The starting design is a 64-residue minibinder with two helices, set against a transcriptional antiterminator from Clostridium. Every structure and binding outcome described here is predicted by computation, and none has been measured.

Target sequence: MDLTLRLKLLKDGAQIDEDTYNNLLKIIESFKKDFQIELSEENGGMFITHLAVALERIKKKELVEPIEELIFEEVRNDKNFKKANDILGSLENDINISVPEVERPFILMHIVTLLSK

Starting design: MTRIEIFQAYVDAKDNFNFSENTLEHFEKEGADEEYLEALREALEEAKAQYKEAKKAYDELMAQ

A model of the two together, with the target as the first chain:
């Protein structure tokens, strides 16, 4: 499976709407254009899937269980944490969506891992 | 293996299991080709197995 097919299955399978699909496309392009990271199924399939589910939760005003503090402490201490936080802020601006505080640690975790590669 | 790696594997496996489950359910309702449905069933079974494994590793991490 490639990343394009994953996005199509998410949309055609009615797990995301057209607006969320387009926002995910903007995010993929932003990683390439602004951060010189080409997202693929291998490095980004699960990241994009998490974003898809999270963006739908945000739209529906649903809450996720908070991340365990011990785990988020390690995320905050990652050498790439500041950059990951800057990237997330840029993505929020690109799609005009503010990510709730409870969702941010999960997304930042994925970004710090992506930056480690 | 770090705590981040164990936890992210758990989150990813859970998301992939839910994705695979929802994908199969949708295309069953759409009446998709049986060969395609069987491929989706195989993907779901793999995703379920990976989720169970990742959840076990995460539960063991949190029990310490």
């Amino acid at each position: 499976m490639d990343l394009t097919l994953r996005l199509k299955l998410l949309k055609d399978g009615a797990q995301i709407d057209e607006d969320t699909y387009n926002n995910l496309l903007k995010i993929i392009e932003s990683f390439k254009k602004d951060f010189q990271i080409e997202l693929s199924e291998e490095n980004g399939g699960m990241f994009i899937t998490h974003l898809a589910v999270a963006l739908e939760r945000i739209k529906k005003k649903e809450l996720v269980e908070p991340i365990e503090e011990l785990i988020f402490e390690e995320v905050r201490n990652d050498k790439n944490f500041k950059k990951a936080n800057d990237i997330l802020g840029s993505l929020e601006n690109d799609i005009n969506i503010s990510v709730p505080e409870v969702e941010r640690p999960f997304i930042l975790m994925h970004i710090v891992t992506l930056l480690s590669k | 293996m770090t705590r981040i790696e164990i936890f992210q594997a758990y989150v990813d496996a859970k998301d992939n299991f839910n994705f695979s489950e929802n994908t199969l359910e949708h295309f069953e309702k759409e009446g998709a080709d049986e060969e395609y449905l069987e491929a989706l069933r195989e993907a779901l079974e793999e995703a379920k197995a990976q989720y169970k494994e990742a959840k076990k590793a995460y539960d063991e991490l949190m029990a310490q």

Helix 1 supplies nearly the whole interface. At its beginning, binder R3 forms a salt bridge with target E74, while binder I4 and F7 cover a hydrophobic patch made of target I67, I71, V75, F106 and M109. In the middle, binder Q8, D12 and D15 hydrogen-bond to target T113, H110 and H50, respectively. Farther along, binder F19 rests on target L9 and L10, and binder N22, T23, H26 and F27 line the target stretch from D12 to Q15. Helix 2 adds a contact between binder M62 and target E68.

Each variant is made from, and compared with, the best design so far, called the reference.

## Variant 1: I4L and Y58D

With I4L and Y58D, computed binding stays about the same. Leucine keeps the isoleucine's contacts with target V75 and M109 and trades packing against target E74 for a backbone hydrogen bond. On helix 2, Y58 only grazes target E68, and the aspartate has no lasting contact. A similar aliphatic side chain and a peripheral substitution plausibly change little. The starting design remains the reference.

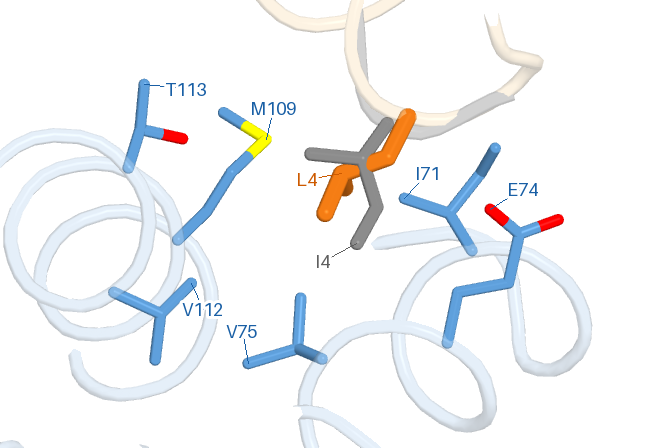
I4L with the old side chain in gray, the new one in orange, and target residues including E74, V75 and M109 in blue. The close-ups each come from a single predicted structure, whose polar contacts are dashed; some don't hold up in repeat predictions, and the text doesn't count them.

## Variant 2: I4F and N22R

Pairing I4F with N22R leaves computed binding essentially unchanged. Phenylalanine retains target E74, V75 and M109, reaches target V112 and adds a backbone hydrogen bond to E74. Arginine lies against target Q15 as the asparagine does. The extra contacts bring no net benefit in this pair, and neither mutation is kept.

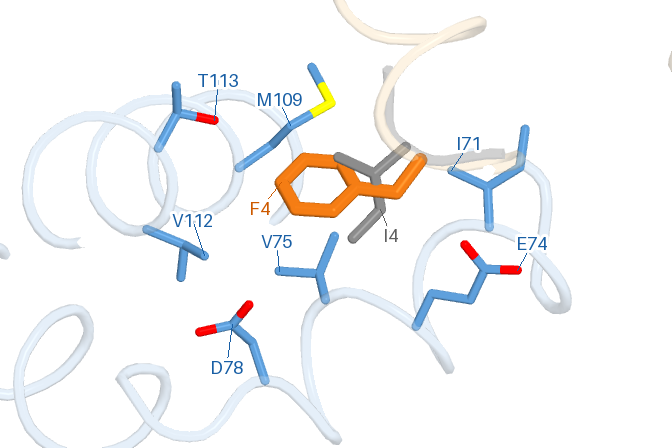
I4F beside target E74, V75, M109 and V112.

## Variant 3: A39F

A39F is predicted to boost binding. Alanine at this helix 2 position makes no sustained contact, whereas phenylalanine reaches target L5. Nearby, binder F19 gains contacts with target M1 and R6, and binder N16 gains a hydrogen bond to R6. The ring probably helps by covering more nonpolar surface next to the F19 site. This variant becomes the reference.

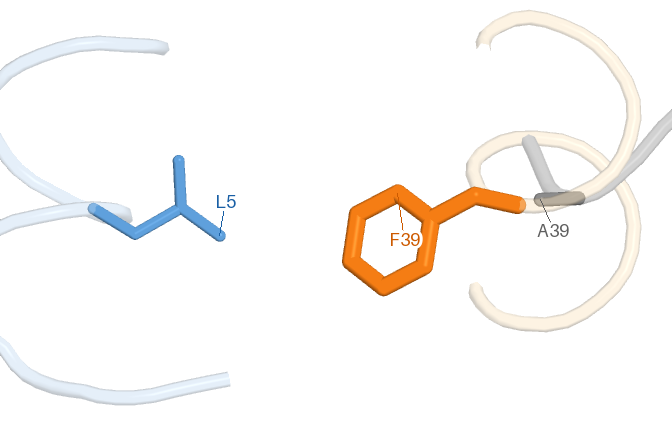
A39F shown with target L5.

## Variant 4: F27M

Computed binding holds steady with F27M. In the reference, this phenylalanine late in helix 1 touches target L9, D12 and G13, of which methionine keeps only D12. Binder F19 also loses some contacts, while binder N22, T23 and H26 gain others along target G13 to Q15. The gains may offset the losses. F27 stays.

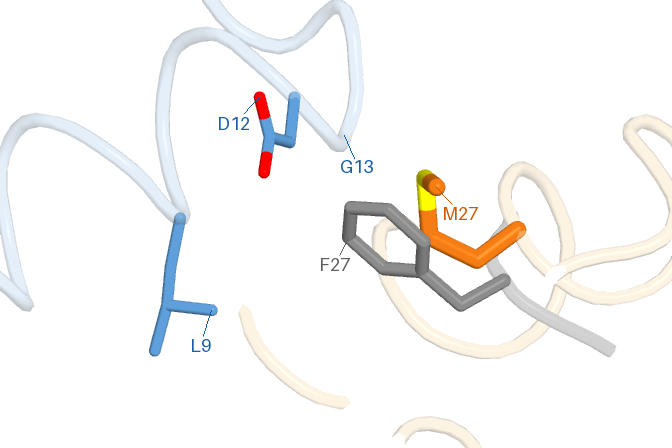
F27M next to target L9, D12 and G13.

## Variant 5: R3N and F19W

When R3N and F19W are combined, computed binding goes down. Neutral asparagine replaces the salt bridge to target E74 with a hydrogen bond. Tryptophan sits against target L10 and Q15 but gives up the phenylalanine's contacts with target M1, R6 and L9 and its backbone hydrogen bond to Q15. The larger ring may fit poorly, though either mutation could be responsible. Both are dropped.

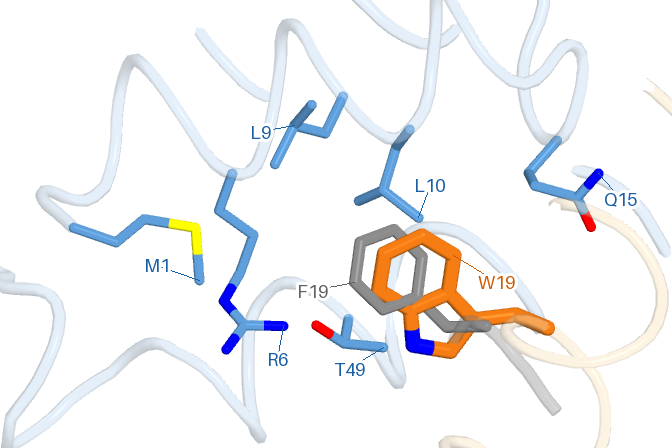
F19W among target M1, R6, L9, L10 and Q15.

## Variant 6: I4M and Y36I

With I4M and Y36I, computed binding goes up. Methionine keeps target E74, V75 and M109, and adds target V112 and a backbone hydrogen bond to E74. On helix 2, Y36 only brushes target L9 and isoleucine makes no regular contact, while neighboring binder F39 now reaches target M1.

A flexible hydrophobic side chain may suit position 4, but phenylalanine makes the same contacts in variant 2 without a gain, and removing the tyrosine could also matter. Both mutations join A39F in the new reference.

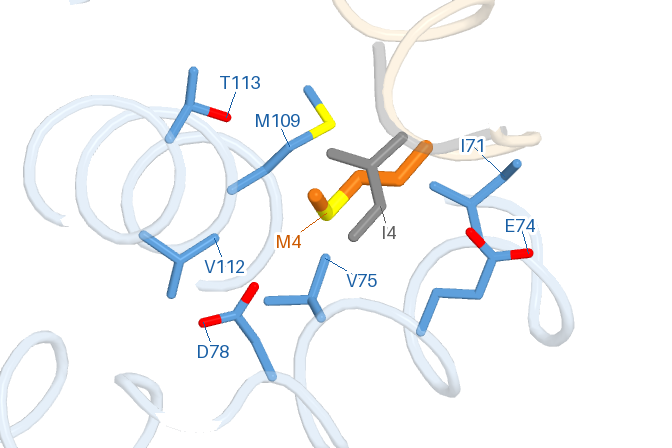
I4M against target E74, V75, M109 and V112.

## Variant 7: F7L and Q8H

Together, F7L and Q8H are predicted to diminish binding sharply. Binder F7 spans target I67, I71, F106 and M109, whereas leucine touches only I71. Histidine preserves the glutamine's contacts and adds a hydrogen bond to target H110. Losing the broad aromatic face on the hydrophobic patch is the likelier cause, although this pair alone cannot show that. The reference stands.

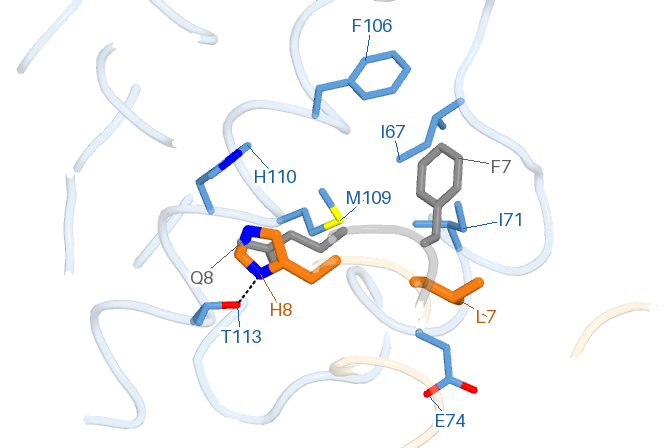
F7L and Q8H with target I67, I71, F106, M109, H110 and T113.

## Variant 8: F7I and D12K

F7I with D12K sends computed binding far down. Isoleucine holds target I71 and M109 but misses I67 and F106. Lysine stays against target M46 but lacks the aspartate's hydrogen bond to target H110, and it reverses the charge. Binder M4 also loses target V112. Both thinner hydrophobic coverage and the missing hydrogen bond acceptor may contribute, and neither mutation is retained.

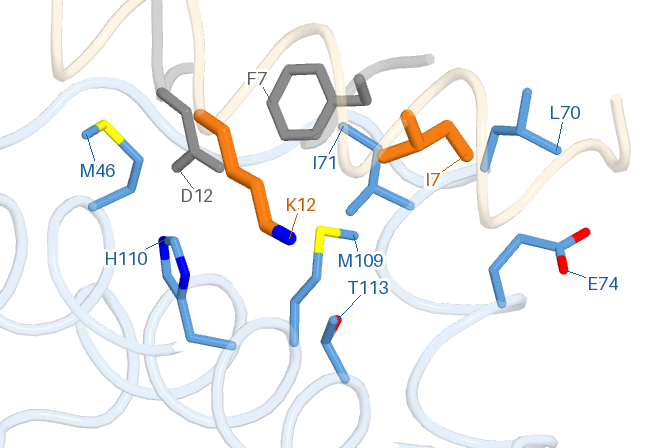
F7I and D12K near target M46, I71, M109 and H110.

## Variant 9: N18V and F19N

The N18V and F19N pair is predicted to diminish binding. Binder N18 only skims target Q15, so valine has little contact to lose. Binder F19, however, is surrounded by target M1, R6, L9, L10 and T49, and asparagine makes only glancing contacts in its place. A small polar side chain probably leaves this site underfilled. The variant is set aside.

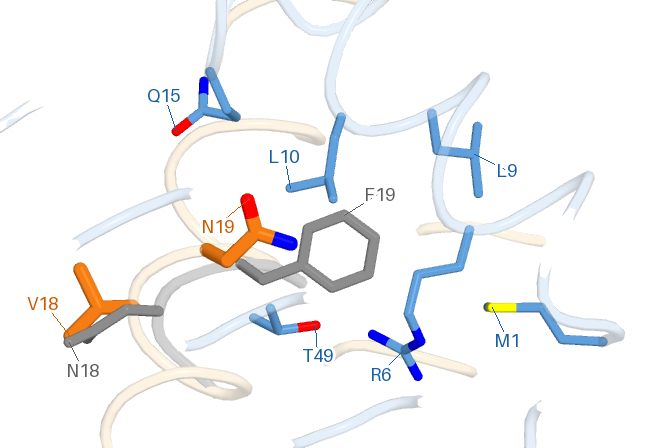
N18V and F19N with target M1, R6, L9, L10, Q15 and T49.

## Variant 10: R3P

R3P makes no appreciable difference to computed binding. The salt bridge to target E74 disappears, and proline hardly reaches target I71 or E74. Binder T2 picks up a hydrogen bond to E74, which may compensate, and proline is often tolerated in the first turn of a helix. The salt bridge looks dispensable, but the reference keeps R3.

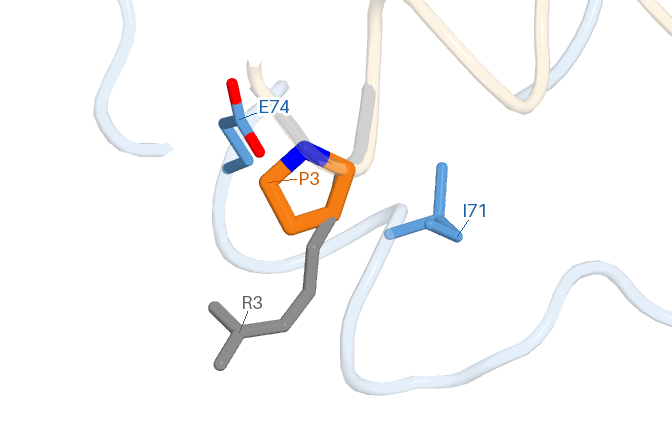
R3P alongside target I71 and E74.

## Variant 11: N16W

With N16W alone, computed binding goes down steeply. Asparagine, midway along helix 1, hydrogen-bonds to target R6 and touches target M46. Tryptophan loses that bond and spreads over target M1, R6 and M46. Meanwhile binder F19 loses M1, R6 and its backbone hydrogen bond to target Q15. The bulky indole appears to compete with F19 for the same surface, so N16 stays.

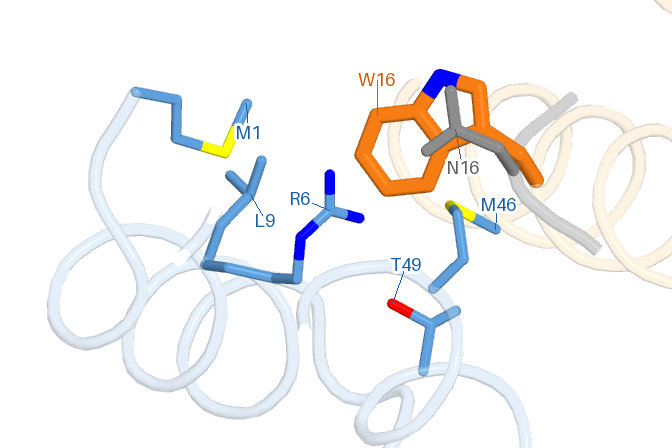
N16W beside target M1, R6 and M46.

## Variant 12: Q8H and M62R

Q8H plus M62R leaves computed binding about level. Histidine keeps target M109, H110 and T113 and again adds a hydrogen bond to H110. Binder M62 has no persistent contact in the reference, while arginine there forms a salt bridge with target E68. Binder R3 loses its own bridge to target E74, so the changes may cancel. Neither mutation is carried forward.

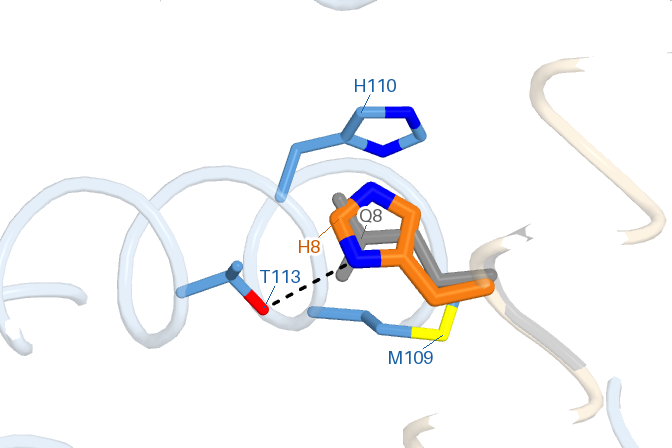
Q8H facing target M109, H110 and T113.

## Variant 13: Q8H and H26F

Combining Q8H with H26F is predicted to leave binding much as it is. Histidine 8 hydrogen-bonds to target H110 as well as T113, the glutamine's partner. At binder position 26, phenylalanine gives up a hydrogen bond to the backbone of target D12 and lies over target G13 and A14. The reference is unchanged. Q8H is now tolerated in two pairings, which points to F7L as the source of the drop in variant 7.

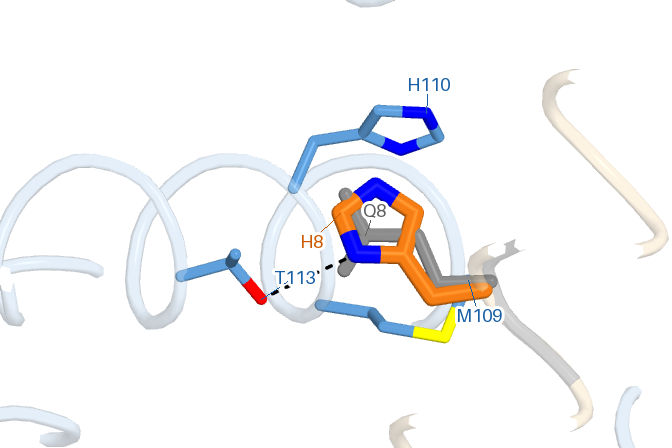
Q8H and the neighboring target residues M109, H110 and T113.

## Variant 14: H26F

On its own, H26F leaves computed binding flat. Phenylalanine cannot make the histidine's hydrogen bond to the target D12 backbone, but it keeps target G13 and adds A14, apparently an even trade. Comparison with variant 13 also suggests that the extra hydrogen bond from Q8H adds little. H26 remains in the reference.

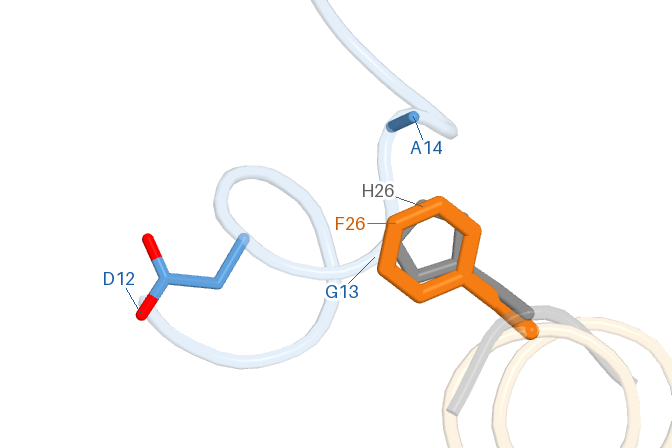
H26F over target D12, G13 and A14.

## Variant 15: H26F and I36L

Computed binding scarcely moves with H26F and I36L. Phenylalanine again swaps the bond to the target D12 backbone for contact with target A14. Neither isoleucine nor leucine at binder position 36 consistently meets the target, which probably explains why the exchange matters so little. The variant is not adopted.

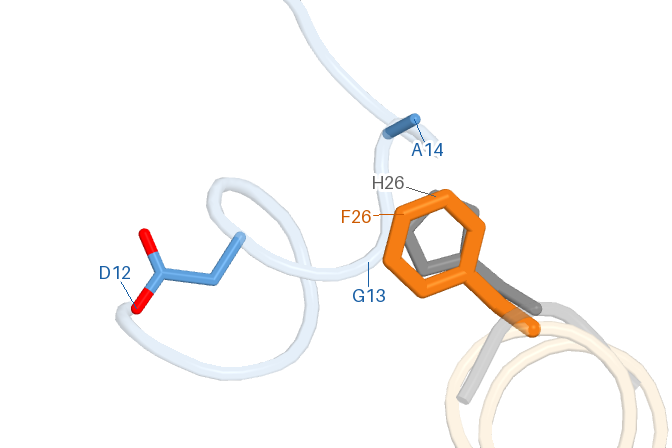
H26F with the target segment D12, G13 and A14.

## Variant 16: R3Y

R3Y is predicted to neither boost nor diminish binding noticeably. Tyrosine replaces the salt bridge to target E74 with a backbone hydrogen bond and leans on target L70 and I71. Together with R3P, this suggests that binder position 3 accepts very different side chains, and that F19W is the more likely problem in variant 5. R3 is retained.

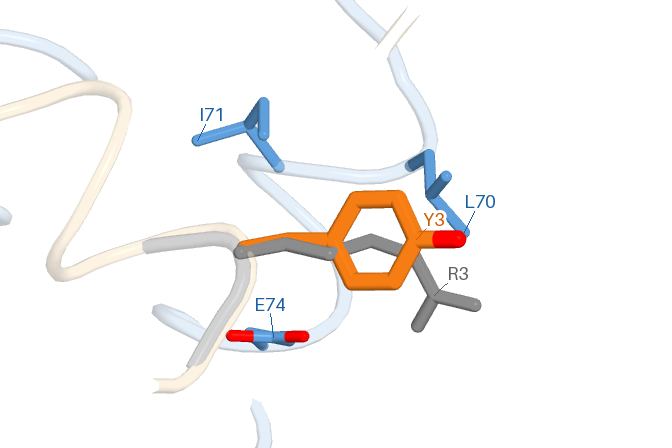
R3Y next to target L70, I71 and E74.

## Variant 17: D12N and F19W

With D12N and F19W, computed binding goes down by a large margin. Asparagine preserves the aspartate's contact with target M46 and its hydrogen bond to target H110, but carries no charge. Tryptophan keeps target L9, L10 and T49 while losing M1, R6 and the backbone hydrogen bond to Q15. Both variants containing F19W fare poorly, suggesting a shape mismatch, though the lost charge may add to it here. Neither mutation is kept.

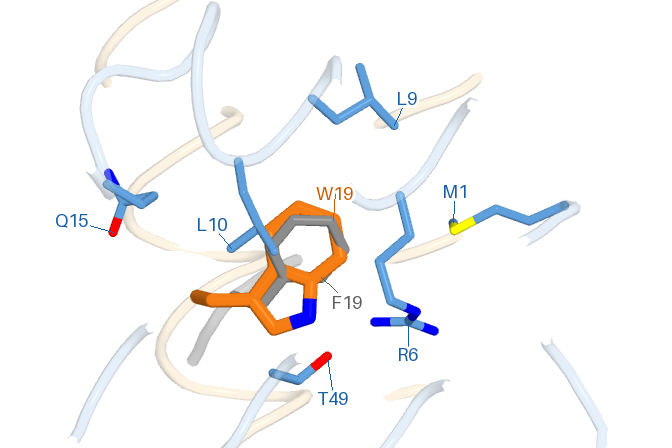
F19W amid target M1, R6, L9, L10, Q15 and T49.

## Variant 18: M4F and N22L

M4F and N22L together are predicted to diminish binding greatly. Phenylalanine meets the same target residues as methionine (E74, V75, M109 and V112), and leucine lies against target Q15 as asparagine does. The contacts do not explain the drop. A rigid ring may fit less well than methionine, or leucine may be a poor neighbor for the polar Q15, but the two effects cannot be separated. The reference stands.

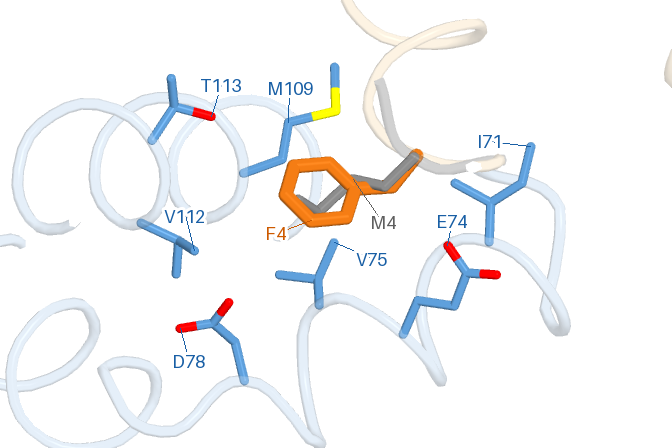
M4F against target E74, V75, M109 and V112.

## Variant 19: D12Q and F39V

D12Q with F39V brings computed binding down. Glutamine touches target M46 and H110 but lacks the aspartate's hydrogen bond to H110. The shorter valine loses the phenylalanine's contacts with target M1 and L5, which probably undoes the benefit of A39F. Either loss could contribute, and both mutations are discarded.

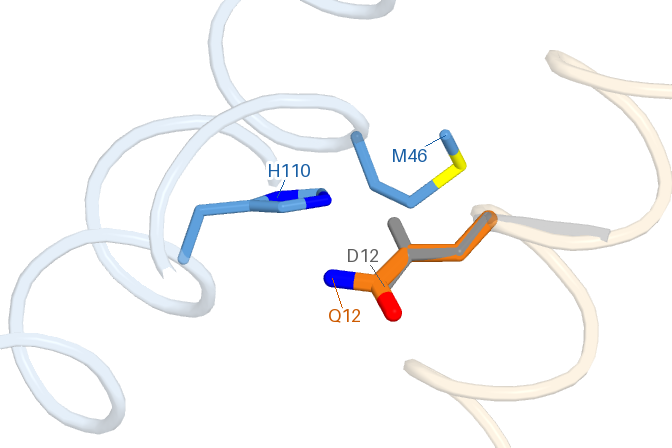
D12Q near target M46 and H110.

## The final design and what the target favors

The best design overall is variant 6, which carries I4M, Y36I and A39F. Its computed binding is far above that of the starting design, and its interface is predicted with confidence.

Final design: MTRMEIFQAYVDAKDNFNFSENTLEHFEKEGADEEILEFLREALEEAKAQYKEAKKAYDELMAQ

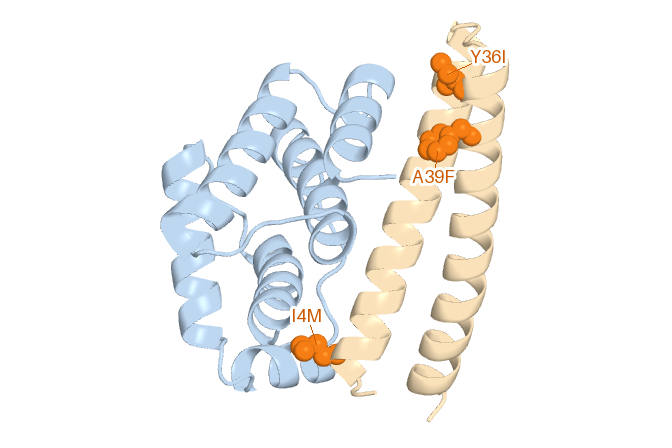
The whole final complex, with the target in pale blue, the binder in pale orange and the side chains that differ from the start as orange spheres.

The predictions favor two hydrophobic anchors with a polar stretch between them. In the first, binder F7 spans target I67, I71, F106 and M109, with binder M4 alongside on target V75, M109 and V112. Methionine is the preferred choice at position 4, although its gain is seen only together with Y36I. In the second, binder F19 sits among target M1, R6, L9, L10 and T49, and binder F39 extends the coverage to target L5. A39F is the only mutation predicted to boost binding by itself.

Between the anchors, the predictions favor short polar side chains, with binder D12 hydrogen-bonding to target H110 and binder N16 to target R6. The case for D12 rests on paired mutations. Binder position 8 accepts glutamine or histidine, and positions 3, 26, 27 and 62 tolerate some substitution without gain.

The changes to avoid, on these predictions, are smaller aliphatic residues at binder position 7, tryptophan at 16 or 19, a small polar residue at 19, a short side chain at 39, replacement of the aspartate at 12, and M4F combined with N22L. Added contacts alone do not reliably raise computed binding, and a larger side chain appears most useful where it covers free nonpolar surface without displacing an existing anchor.